Nanobody variants against human T cell receptor gamma variable 5

The starting design was a 121-residue nanobody (VHH) that sat against strands and adjoining loops of human T cell receptor gamma variable 5, mainly through its framework and CDR3. All structures and binding effects described here were computed by a prediction model, not measured in an experiment.

Target sequence: KSSNLEGGTKSVTRPTRSSAEITCDLTVINAFYIHWYLHQEGKAPQRLLYYDVSNSKDVLESGLSPGKYYTHTPRRWSWILILRNLIENDSGVYYCATWDR

Starting design: QLQLVETGGGLVKPGGSLRLSCVVSGFPVGDYLMAWVRQAPGKELEWVSSIIQSKGIIYYEDSVKGRFTISTDNAKNTLYLQMSSLKPEDTAVYYCARLADPDRVAEKEHWGQGTQVTVSS

Residues are numbered sequentially along each chain, not by an antibody scheme. In the binder's framework, L45, Y95 and W111 gathered around target P45, while binder W47 lay against target L5, G7, Y37 and Y95. CDR3 ran past target Y33, Y37, R47 and Y50, holding R47 with backbone hydrogen bonds and a salt bridge. Binder L33 and P102 rested on target W99. This design was the first reference, the running best from which each variant was made and against which it was judged.

Variant 1. A100V and E107S changed two CDR3 residues. A100 had grazed target H35, R47 and W99, and the backbone of E107 had hydrogen-bonded to R47. The modelled interface deteriorated sharply, and the reference stayed. The binder could not be placed reliably, so no new contacts could be read. A branched valine may have crowded the loop, or losing a negative charge near R47 may have mattered.

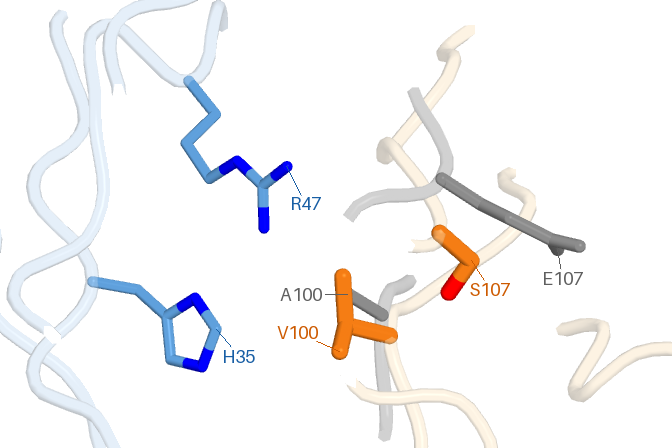
A100V and E107S beside target H35 and R47, with old side chains in gray, new ones in orange and target residues in blue. Here and below, any dashes link polar atoms that lie close in one sampled model; the discussion ignores those that don't recur across predictions.

Variant 2. P102L, V105M and E109Y came together. P102 had rested on target W99, and V105 on target Y33 and Y50, with a backbone bond to R47. E109 had made a hydrogen bond to target Y37 and the salt bridge to R47. With these changes the modelled interface deteriorated, and they were dropped. The pose was uncertain. Loss of the charge pair was a plausible cause, though added bulk at any of the three positions could have contributed.

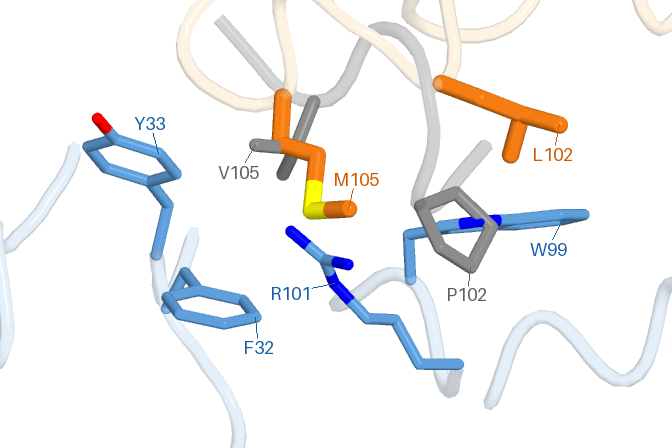
V105M and P102L with target F32, Y33, W99 and R101, the old binder overlaid on the new pose.

Variant 3. L33M altered the CDR1 residue lying on target W99, and A106F enlarged a CDR3 residue that had brushed target R47 and Y50. The modelled interface held about level, leaving the reference in place. M33 still lay on W99, suggesting that another flexible hydrophobic side chain could serve there, and F106 remained marginal. New contacts with target S2, S3 and L5 appeared elsewhere, while binder Y95 lost its hydrogen bond to target H39.

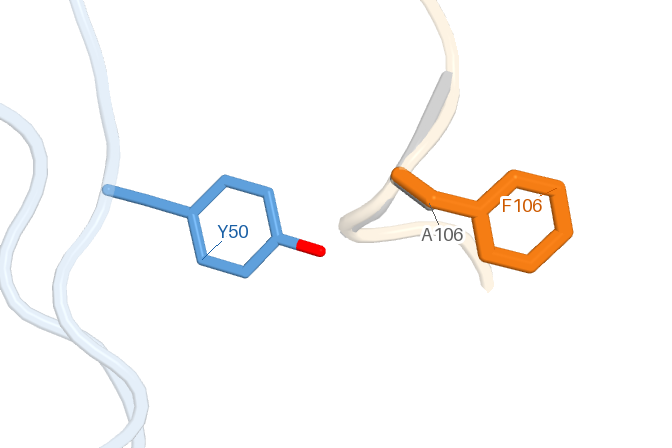
A106F beside target Y50.

Variant 4. A106Y alone replaced the alanine at the edge of target R47 and Y50. It made little difference to the modelled interface and was not kept. The tyrosine only skimmed the same residues, so its ring probably buried little surface. Elsewhere, binder Y59 and E61 gained hydrogen bonds to target N4, and binder I57 met target S2, without evident benefit.

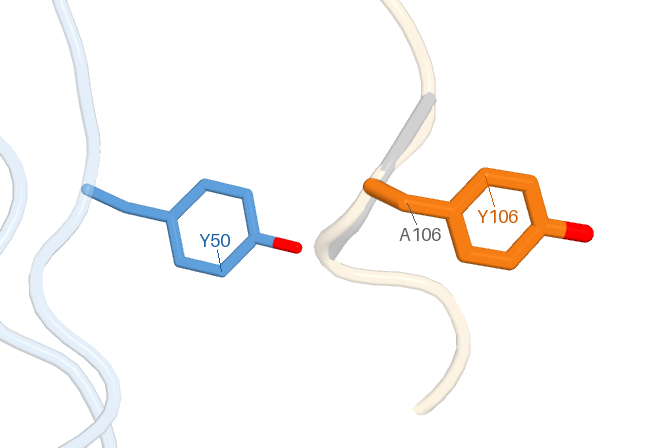
A106Y next to target Y50.

Variant 5. The changes were I52S, A106L and K108M. I52, in CDR2, had made no lasting target contact, A106 had brushed target R47 and Y50, and K108 had just reached target E61. A large deterioration of the modelled interface followed, and the reference stood. No dependable pose emerged, and the sparse old contacts did not explain the result. I52 may have supported the binder's own loops, or the charge of K108 may have been useful.

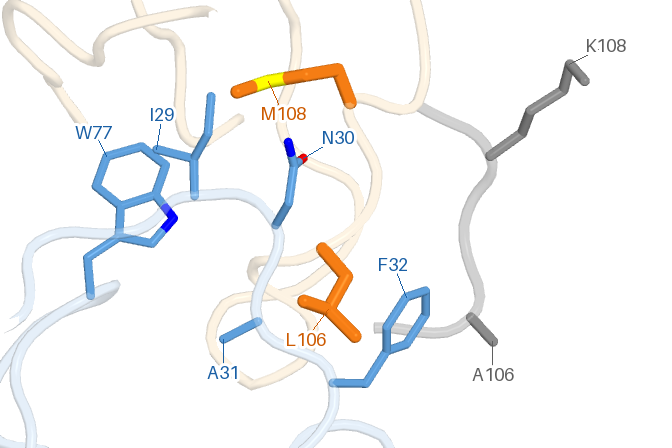
A106L and K108M with target I29, N30, A31, F32 and W77, the old binder overlaid on the new pose.

Variant 6. P102W, A106L and E109I replaced the proline on target W99, the alanine near target R47 and Y50, and the glutamate bonded to target Y37 and R47. The modelled interface deteriorated, so none was carried forward. The binder's placement was unresolved. Isoleucine cannot make the glutamate's polar bonds, but as in variant 2, that loss could not be separated from extra bulk at position 102.

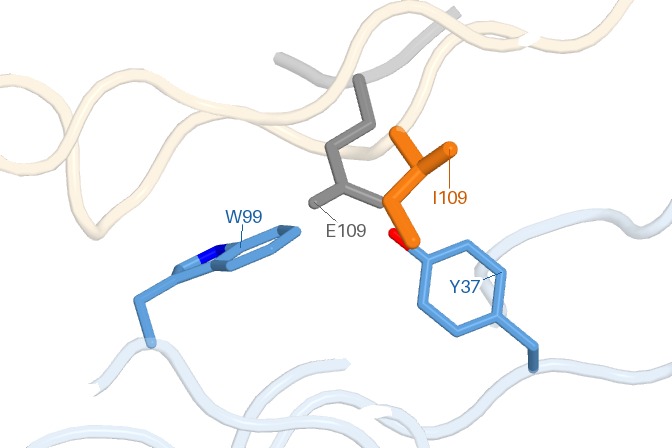
E109I with target Y37 and W99, the old binder overlaid on the new pose.

Variant 7. I57W, V105I and E107Q were combined. I57, in CDR2, had touched target S3, V105 had lain on target Y33 and Y50, and both V105 and E107 had backbone bonds to target R47. The modelled interface was essentially unchanged, and the reference remained. W57 met target R101, I105 also reached target H35, and both backbone bonds survived. Position 105 apparently tolerated a slightly larger branched side chain, and the charge at 107 seemed dispensable, which made A100V the likelier problem in variant 1.

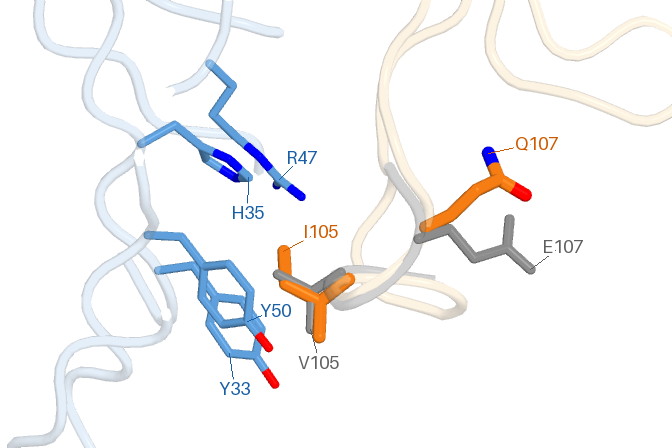
V105I and E107Q among target Y33, H35, R47 and Y50.

Variant 8. A106H put histidine where alanine had brushed target R47 and Y50. The modelled interface improved, and this variant became the reference. H106 touched the same pair just as lightly, so the contacts did not explain the gain. Since phenylalanine and tyrosine had brought no benefit, an aromatic ring alone was unlikely to be the reason.

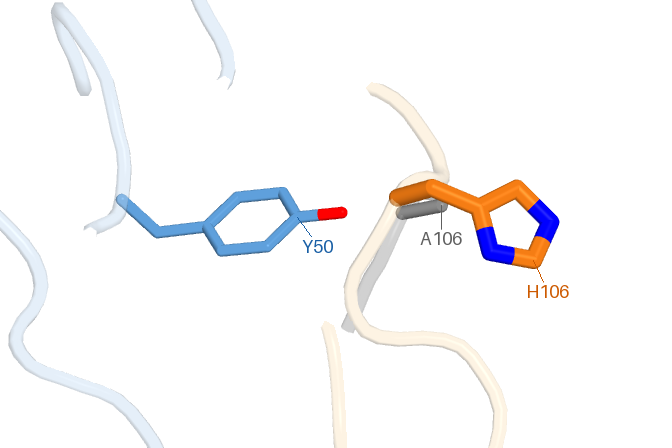
A106H beside target Y50.

Variant 9. I57Q and D103Y were made on the H106 reference, where I57 had only grazed target K1 and D103, in CDR3, had no steady target partner. The modelled interface neither improved nor deteriorated appreciably, and both changes were left behind. Q57 lay against K1 and hydrogen-bonded to its backbone, while Y103 still had no partner. A bond to a probably mobile chain end may have been worth little.

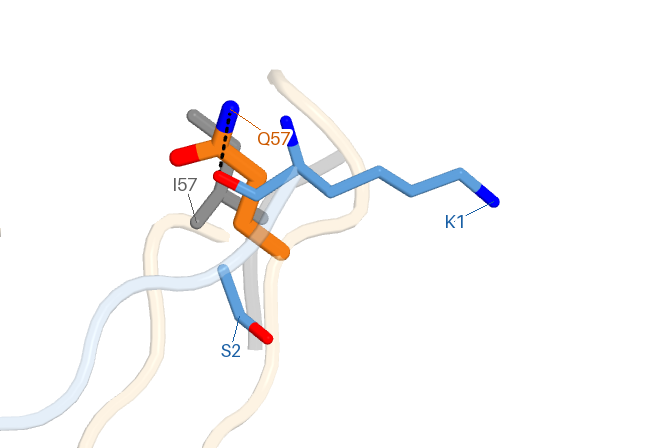
I57Q with target K1 and S2.

Variant 10. K108R lengthened a positive CDR3 side chain that had lightly touched target E61 and S62. The modelled interface stayed much the same, and the reference was retained. R108 formed a salt bridge with E61 and a hydrogen bond to S62, while binder W47 lost contact with target Y37. The new bonds may have done little more than replace interactions with water.

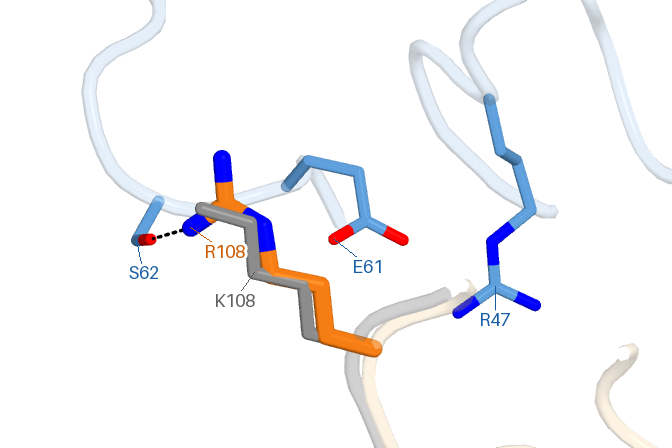
K108R with target R47, E61 and S62.

Variant 11. A100E and V105Y enlarged the alanine near target H35, R47 and W99 and the valine on target Y33 and Y50. Here the modelled interface deteriorated severely, and the pair was discarded. There was no trustworthy pose. Together with variant 1, this suggested limited room at position 100, although a tyrosine at 105 could also have crowded the two target rings.

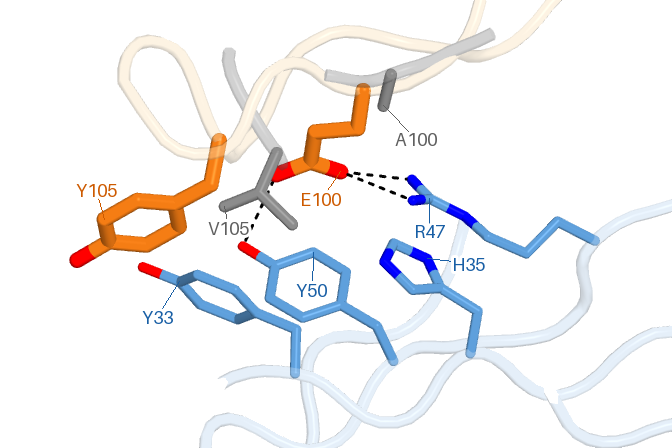
A100E and V105Y among target Y33, H35, R47 and Y50.

Variant 12. V105E, E107K and E109M redistributed charge along the stretch that held target R47. V105 had also covered target Y33 and Y50, and E109 had bonded to target Y37. The reference was kept because the modelled interface deteriorated greatly. No clear pose remained. Possible causes were a carboxylate on an aromatic patch, a lysine near the positive R47 and the loss of the bond to Y37.

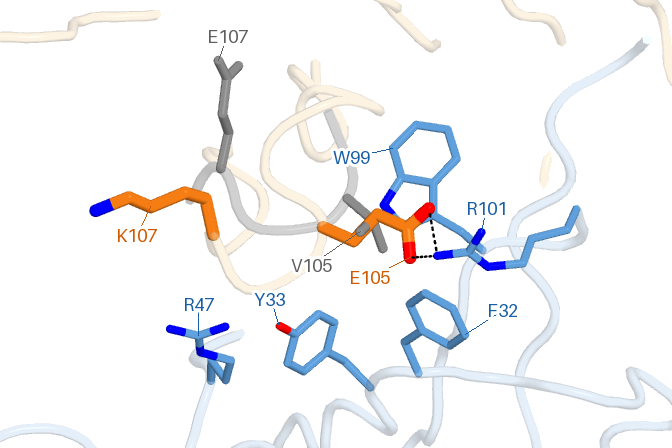
V105E and E107K with target F32, Y33, R47, W99 and R101, the old binder overlaid on the new pose.

Variant 13. V29I changed a CDR1 residue with no steady target contact, and P102G removed the proline ring from target W99. The modelled interface improved substantially, and both changes entered the reference. I29 stayed out of contact, and G102 only grazed target Y33. However, binder A100 gained a backbone hydrogen bond to target R47, and binder D101 bonded to target H35. Glycine may have let CDR3 settle closer, though its effect was not isolated from that of V29I.

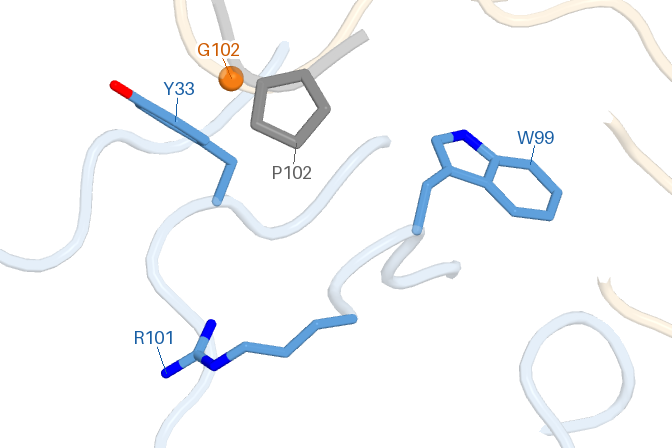
P102G with target Y33, W99 and R101.

Variant 14. I57S, D101T and K108R were added to that reference. I57 had no steady contact there, D101 had bonded to target H35 and leaned on target W99, and K108 had brushed target E61. An improvement in the modelled interface made this the new reference. S57 remained free, T101 kept the W99 contact without the H35 bond, and R108 hydrogen-bonded to target S62. An uncharged threonine may have suited the tryptophan better than aspartate did. K108R alone had been neutral earlier, but no single change could be credited here.

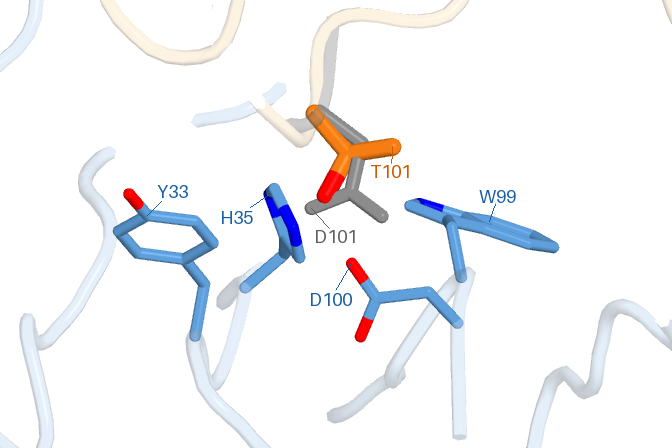
D101T among target Y33, H35, W99 and D100.

Variant 14 was the best design overall, carrying V29I, I57S, D101T, P102G, A106H and K108R. Its interface was confidently predicted and greatly improved over the start.

Final design: QLQLVETGGGLVKPGGSLRLSCVVSGFPIGDYLMAWVRQAPGKELEWVSSIIQSKGSIYYEDSVKGRFTISTDNAKNTLYLQMSSLKPEDTAVYYCARLATGDRVHEREHWGQGTQVTVSS

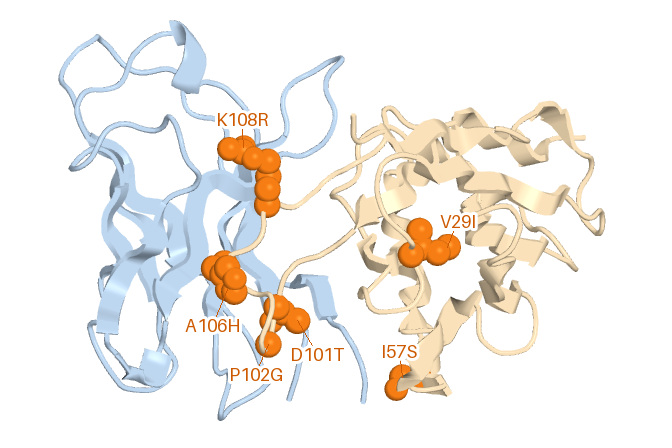
The whole final complex, with the target in pale blue, the binder in pale orange and side chains that differ from the start as orange spheres.

For this target, the predictions favored a hydrophobic and aromatic framework face: binder L45, Y95 and W111 around target P45, with binder W47 on target L5 and W99. These positions were never varied, so their importance was inferred from contacts alone. Binder L33, L99 and T101 supplied further uncharged packing on target W99.

In CDR3, the predictions favored backbone bonds from positions 100, 105 and 107 to target R47. The preferred side chains were a small alanine at 100, valine or isoleucine at 105 against target Y33 and Y50, histidine at 106, and glutamate at 109 to engage target Y37 and R47. Glycine at 102 and arginine at 108 belonged to favorable combinations. Changes to avoid, all judged only in combination, included larger residues at 100 or 102, methionine, tyrosine or glutamate at 105, lysine at 107, replacement of E109, and the grouping of I52S, A106L and K108M. Extra contacts with the target's N-terminal tail brought no clear predicted gain.